Mutating an antibody Fv against the NrdR ATP-cone domain

The target is the ATP-cone domain of the transcriptional repressor NrdR from Limosilactobacillus reuteri subsp. reuteri: LLVIKKDGTRQEFSRQKILNGIVRSAEKRPVSMERLTKIADKVEKQIRSIGESEVSSQIIGKFVMNELKGVDEIAYIRFASVYRQFKDVDA

The starting Fv, with heavy (HC) and light (LC) chains each numbered sequentially: VH: EVQLQESGPGLAKPSQTLSLTCSVTGSSVTSQVWNWIRKFPGNKLEYMGYISFEGNTDYNPSLKSQISITRDTSKNHYYLQLNSVTTEDTATYYCAREDIDYDLFDVWGTGTTVTVSS VL: DIVLTQSPASLPVSLGQRATISCRASKSLDEIFATYLHWYQQKPGQPPKPLIYLVSNLQSGVPARFSGSGSGTDFTLNIHPVEEEDAATYYCQHYYNARFTFGGGTKLEIK

This is the structural model for those sequences.
Amino acid sequence: LLVIKKDGTRQEFSRQKILNGIVRSAEKRPVSMERLTKIADKVEKQIRSIGESEVSSQIIGKFVMNELKGVDEIAYIRFASVYRQFKDVDA
Amino acid sequence: EVQLQESGPGLAKPSQTLSLTCSVTGSSVTSQVWNWIRKFPGNKLEYMGYISFEGNTDYNPSLKSQISITRDTSKNHYYLQLNSVTTEDTATYYCAREDIDYDLFDVWGTGTTVTVSS
Amino acid sequence: DIVLTQSPASLPVSLGQRATISCRASKSLDEIFATYLHWYQQKPGQPPKPLIYLVSNLQSGVPARFSGSGSGTDFTLNIHPVEEEDAATYYCQHYYNARFTFGGGTKLEIK
């Protein structure tokens, strides 16, 4: 399973890299590592259920945003601001 | 408009404790992440540490035995205390607001220069 | 720990020419969603100001003659054409896992 980034480069899928990106948004916020780990697990399940050999980082980011809703408002806004910069639409 | 202004002694002697104040206007000291950064002679920048929403702090490991960052919510100030200074602590000290969306510093104070000398 | 090495340390350039400033990281800065490499401009007597964020995005009010590019370990700030007001020191900056790192700075001087 490969991740296609905005610049067209490809990386091996890594649950740890997704978790690291989620943790960045929750840094300095009162959200437990257990909660963040559950988000990463759920996002991985969603990605694998697509059944494709490649997935865009934009799609992964959308799944992460959906899971962050209601967890911590500031963490969600932080992630959404970065997502706006890497999706295919104008920033 | 958020504005930051540092104030401090200008001159300190080795072994003294350096105390600096950052006055914050246009935002609450409890609503953002507030940082201290210094610039040495020769123009090198060094990150020092922060105080966050809940009052939690974290410091550059190289400074951890010397540094303390605190705040006063009634005055809307935050502070840097640096113990046991040496001439190596001569620098321009900046307070700065963190843009936590991108992990950069979007608003800086004008800076206050501290010279540590005998 | 990540080290950012800027080159050159001093860059004299003529008005209207291109200035190219390099920032090289000791480890790849690539992440799945973004690359957290930023540029600041510090004019004499002023604090640093953000110039470019996430490698290539211009801060509000920054003229289009500034651009940023790069990936992995190699990043570039370009200024074309150089104007008198661009005389400043430029810094790259990265953040990862509670560590903010700055490059050593590049002083742009107008010849």

Nothing here is measured; all structures and effects on binding are model predictions.

The first candidate is HC Phe53Trp + LC Tyr36Phe. HC Phe53 grazes target Lys28 and Arg29, and LC Tyr36 rests on target Arg24 and Val82. The predicted verdict is beneficial, and this becomes the working design. HC Trp53 packs against Lys28 and Arg29 and reaches target Ile74, while LC Phe36 keeps both contacts without the hydroxyl. The broader indole plausibly helps, though neither mutation is tested alone.

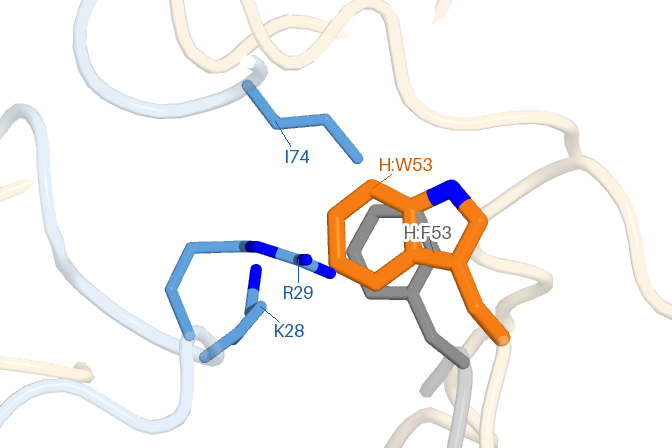
HC Phe53Trp beside target Lys28, Arg29 and Ile74, with the old side chain gray, the new one orange and target residues blue. Each close-up shows one of several predicted models, with close polar atoms joined by dashes; the description keeps to bonds found in a majority of the models.

Next is LC Ile32Gln + Tyr53Trp + Tyr95Leu. Ile32 sits against target Lys17 and Ile18, framework Tyr53 skims target Gln85, and Tyr95 hydrogen-bonds to target Arg24 and Glu27. These mutations severely compromise predicted affinity. No reliable pose emerges, so the cause is uncertain, although leucine cannot supply tyrosine's side-chain hydrogen bond.

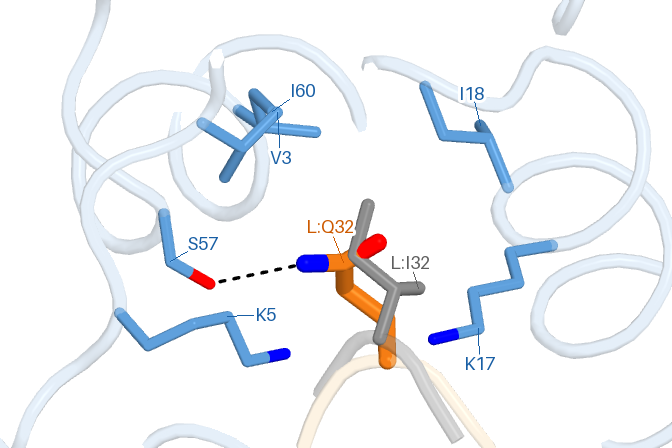
LC Ile32Gln with target Lys17, Ile18, Ser57 and Ile60.

In HC Asp101Leu + LC His94Glu + Tyr95Gln, the outgoing aspartate hydrogen-bonds to target Ser81, the histidine brushes target Arg24, and the tyrosine bonds to Arg24 and packs against target Glu27. Computed affinity trails that of the working design. HC Leu101 packs on target Ile77, Arg78 and Ser81, LC Glu94 has no lasting contact, and LC Gln95 bonds to Arg24 and Glu27. Losing the ring against Glu27 may matter, as may HC Asp103 moving near that like charge.

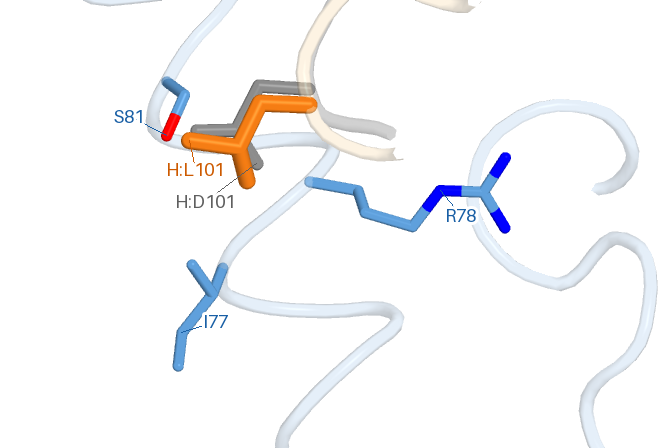
HC Asp101Leu with target Ile77, Arg78 and Ser81.

LC Phe36Leu + Tyr96Asp replaces a ring lying on target Arg24 and Val82 and another just reaching target Asn20 and Arg24. The modelled verdict is detrimental. Leu36 keeps only Arg24, Asp96 finds no steady partner, and LC Glu31 loses its salt bridge to Arg24. Leucine may be too small to span both target residues.

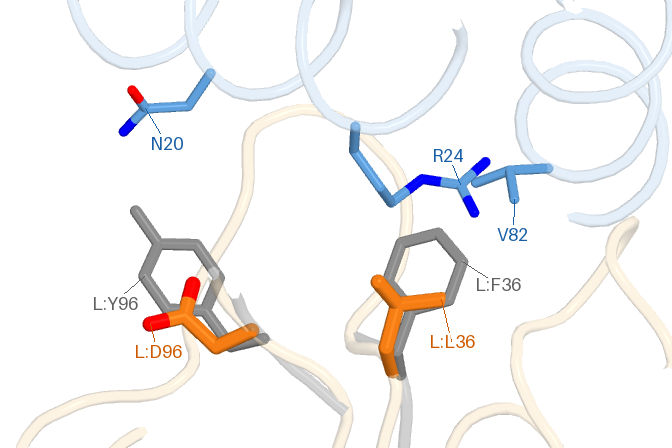
LC Phe36Leu + Tyr96Asp with target Asn20, Arg24 and Val82.

LC Ile32Tyr + Ala34Tyr enlarges two CDR-L1 residues, one against target Lys17 and Ile18, the other at the edge of target Val82. The pair sharply lowers predicted affinity. Tyr32 gains many contacts, including target Gln11 through Ser14, and Tyr34 packs on Val82. However, target Arg24 loses its salt bridge with LC Glu31 and its hydrogen bond to the LC Tyr95 backbone. The added bulk probably shifts the loop at the expense of more valuable interactions.

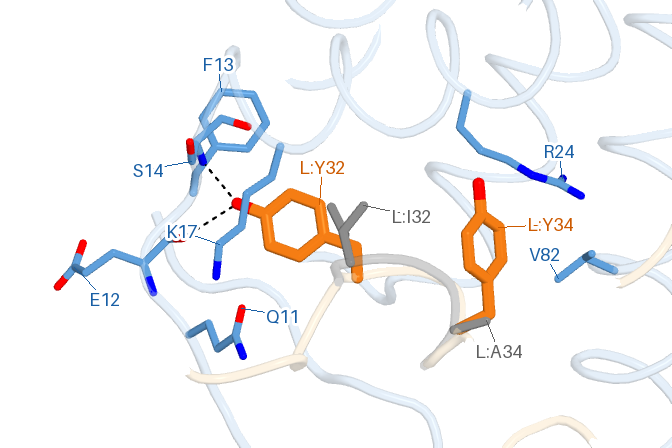
LC Ile32Tyr + Ala34Tyr with target Gln11 through Ser14, Lys17, Arg24 and Val82.

The next candidate is LC Ile32Val + Phe33Leu + Ala98Arg. Ile32 meets target Lys17 and Ile18, Phe33 nestles among target Gly21, Ile60, Gly61, Phe79 and Phe86, and Ala98 grazes target Glu27. Expected affinity falls far below the working design's. Val32 retains its contacts, and Arg98 bonds to Glu27 only through its backbone. Leu33 trades Gly21 and Ile60 for target Val82 and Tyr83, suggesting that it fills this hydrophobic pocket less well than a ring.

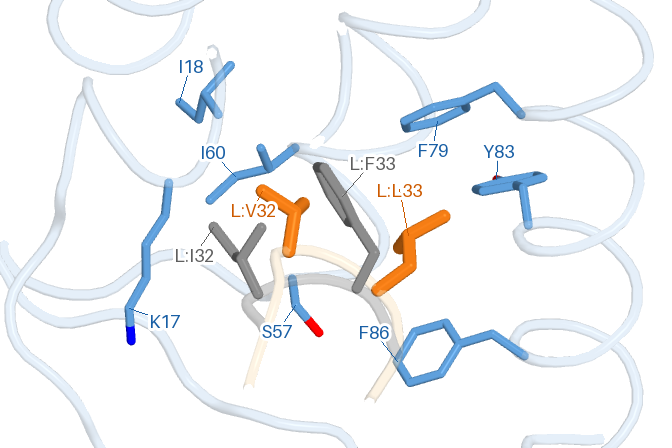
LC Phe33Leu + Ile32Val with target Lys17, Ile18, Ile60, Phe79, Tyr83 and Phe86.

HC Glu98Ser + LC Glu31Gln changes two acids, salt-bridged to target Lys28 and Arg24 respectively. The prediction is strongly detrimental. The model cannot place the Fv with confidence, which is consistent with this basic stretch of the target needing counter-charges.

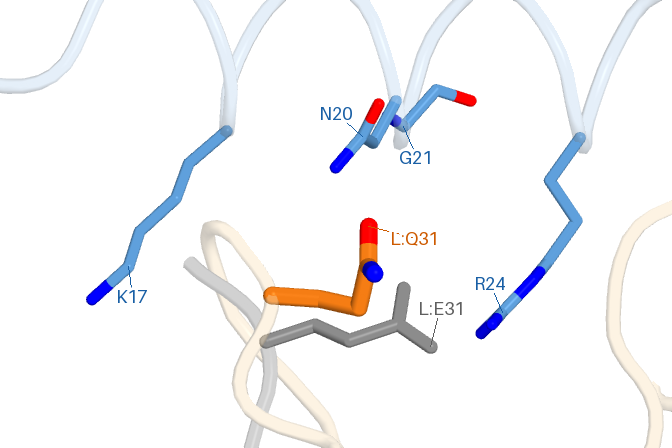
LC Glu31Gln with target Lys17, Asn20, Gly21 and Arg24.

In HC Trp53Glu + LC Tyr96Trp, the original tryptophan covers target Lys28, Arg29 and Ile74, while the tyrosine only brushes target Asn20 and Arg24. The mutations reduce modelled affinity. LC Trp96 packs on both its neighbors, but HC Glu53 holds no contact despite the nearby positive charges. This spot seems to prefer a flat surface against the long lysine and arginine side chains.

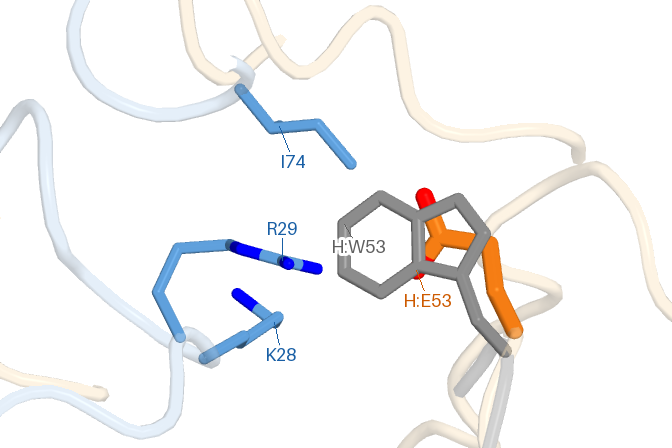
HC Trp53Glu with target Lys28, Arg29 and Ile74.

HC Phe105Leu + LC Phe33Leu + Phe36Gln replaces three rings. HC Phe105 has no steady target contact, LC Phe33 occupies the pocket by target Phe79 and Phe86, and LC Phe36 lies on target Arg24 and Val82. Predicted affinity is far short of the working design's, and no dependable pose forms. Weaker CDR-L1 packing is a likely cause, though HC Phe105 could also support the Fv internally.

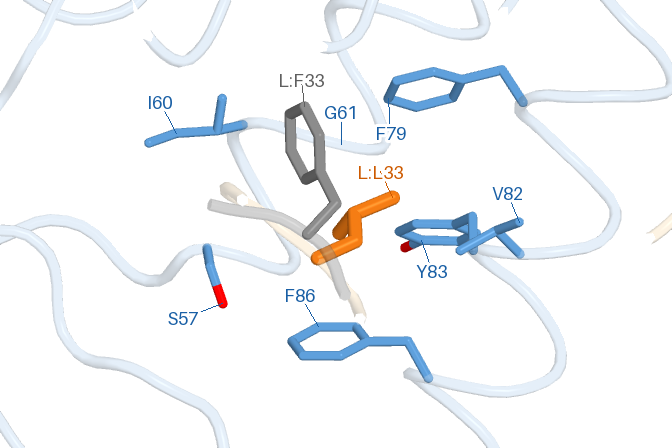
LC Phe33Leu with target Ile60, Gly61, Phe79, Val82 and Phe86.

HC Glu98Trp + LC Phe36Tyr + Tyr53Leu alters the salt-bridge partner of target Lys28, the ring on target Arg24 and Val82, and a marginal contact with target Gln85. The computed verdict is heavily detrimental. LC Tyr36 keeps its contacts and LC Leu53 packs on Gln85. HC Trp98 lies against Lys28 without pairing its charge, HC Trp53 loses target Arg29 and Ile74, and HC Glu54 loses a salt bridge to Arg29. Disruption around this target loop probably outweighs new hydrogen bonds from HC Tyr50 and Tyr102.

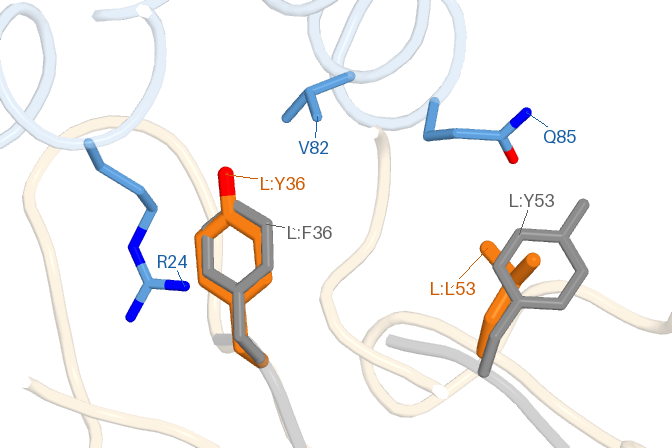
LC Phe36Tyr + Tyr53Leu with target Arg24, Val82 and Gln85.

Next comes HC Asp101Arg + LC Phe33Trp + Thr35Ile. The aspartate hydrogen-bonds to target Ser81, the phenylalanine sits in the hydrophobic pocket, and the threonine has no stable target contact. The combination boosts predicted affinity and becomes the working design. LC Trp33 gives up target Gly21 but keeps Ile60, Gly61, Phe79 and Phe86, adds Ile18 and Val64, and hydrogen-bonds to the target's Ser57 backbone. HC Arg101 only packs on Ser81, and LC Ile35 stays off the target. Fuller pocket occupancy is the likeliest explanation, though it is not isolated.

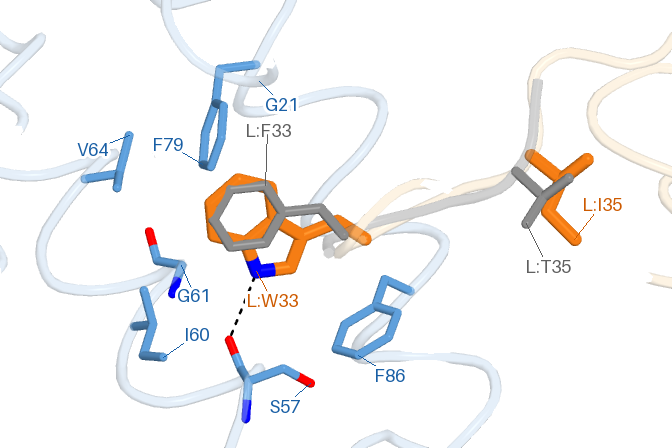
LC Phe33Trp + Thr35Ile with target Ser57, Ile60, Gly61, Val64, Phe79 and Phe86.

HC Phe105Leu + LC Trp33Leu + Phe36Glu changes a ring with no steady target contact, the pocket tryptophan, and the ring on target Arg24 and Val82. Modelled affinity trails the working design's by a wide margin. No trustworthy pose remains. A possible charge pair between LC Glu36 and Arg24 apparently cannot make up for the lost rings.

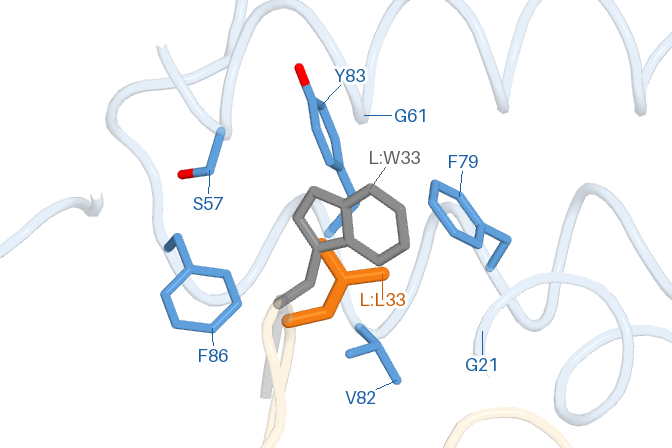
LC Trp33Leu with target Ser57, Gly61, Phe79, Val82 and Phe86.

HC Tyr102Leu + Asp103Tyr falls in CDR-H3, where Tyr102 rests on target Ser81 and Asp103 forms salt bridges with target Arg24 and Arg78. The predicted verdict is severely detrimental. The model finds no convincing complex, and the missing charge between two arginines is the leading suspect.

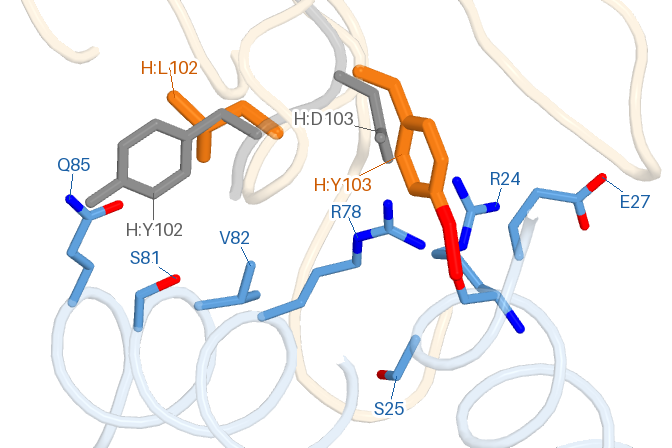
HC Asp103Tyr + Tyr102Leu with target Arg24, Arg78, Ser81 and Gln85.

In HC Asn56Arg + Thr57Ser + LC Ile32Leu, neither original CDR-H2 residue holds a target contact, and the isoleucine now only grazes target Lys17, Ile18, Ser57 and Phe86. These mutations raise expected affinity, and all three enter the working design. LC Leu32 packs on target Ser57, HC Arg56 skims target Lys28, and HC Ser57 makes no steady contact. The backbones of HC Ile100 and Arg101 gain hydrogen bonds to target Arg24, and that of LC Ala98 to target Glu27, so the benefit may come from a better-seated interface.

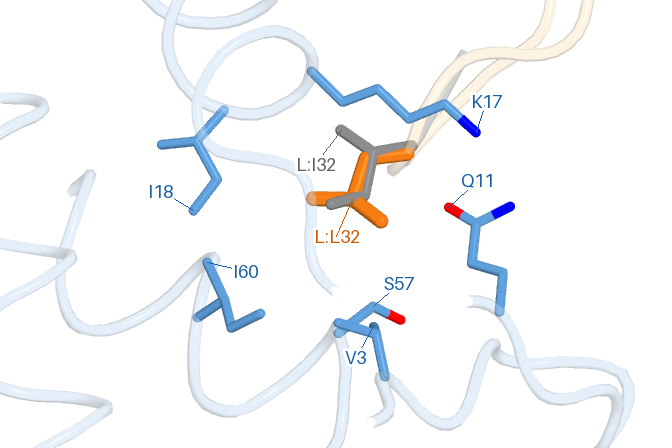
LC Ile32Leu with target Lys17, Ile18, Ser57 and Ile60.

LC Asp30Ala + Tyr96Ile replaces residues in faint contact with target Lys5 and Asn20 respectively. Computed affinity trails that of the working design. Neither new residue keeps a target contact. Such small losses do not clearly explain the result.

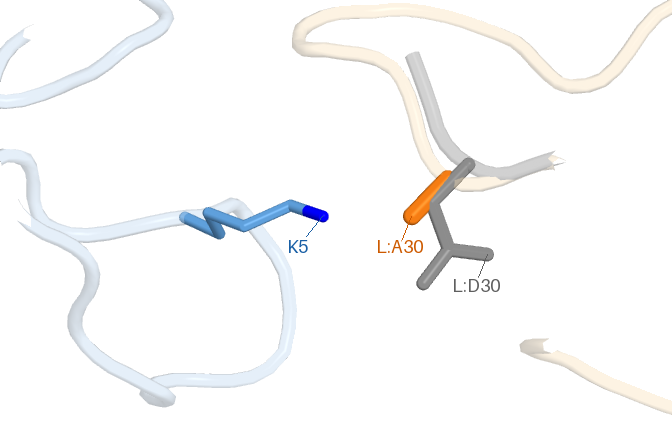
LC Asp30Ala with target Lys5.

The best design carries HC Phe53Trp + Asn56Arg + Thr57Ser + Asp101Arg and LC Ile32Leu + Phe33Trp + Thr35Ile + Tyr36Phe. It is predicted to bind far better than the start, with a confidently modelled interface.

Its sequence is: VH: EVQLQESGPGLAKPSQTLSLTCSVTGSSVTSQVWNWIRKFPGNKLEYMGYISWEGRSDYNPSLKSQISITRDTSKNHYYLQLNSVTTEDTATYYCAREDIRYDLFDVWGTGTTVTVSS VL: DIVLTQSPASLPVSLGQRATISCRASKSLDELWAIFLHWYQQKPGQPPKPLIYLVSNLQSGVPARFSGSGSGTDFTLNIHPVEEEDAATYYCQHYYNARFTFGGGTKLEIK

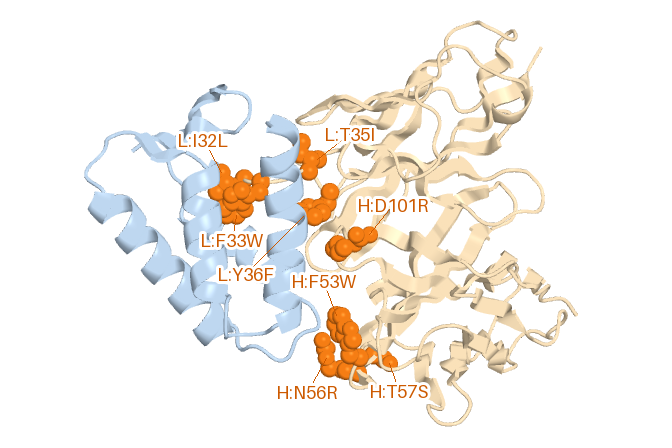
The final complex, with the target pale blue, the binder pale orange and side chains that differ from the start as orange spheres.

The predictions favor aromatic packing combined with well-placed acids, although every candidate changes several residues at once. The target pocket of Ile18, Ile60, Gly61, Val64, Phe79 and Phe86 suits a large ring at LC 33, preferably tryptophan, which also bonds to the target's Ser57 backbone. Target Arg24 and Val82 suit phenylalanine at LC 36, and target Lys28, Arg29 and Ile74 suit tryptophan at HC 53. HC Asp103 should remain paired with target Arg24 and Arg78, and HC Glu98 with target Lys28. LC Tyr95 against target Glu27 and HC Tyr102 against target Ser81 and Gln85 are also worth keeping.

The predictions disfavor leucine at LC 33, non-aromatic residues at LC 36, removal of those two acids, and bulky tyrosines at LC 32 and 34 together. Acids newly placed near the target's basic residues bring no modelled gain, and extra contacts appear to help little when they displace the bonds to target Arg24 and Lys28.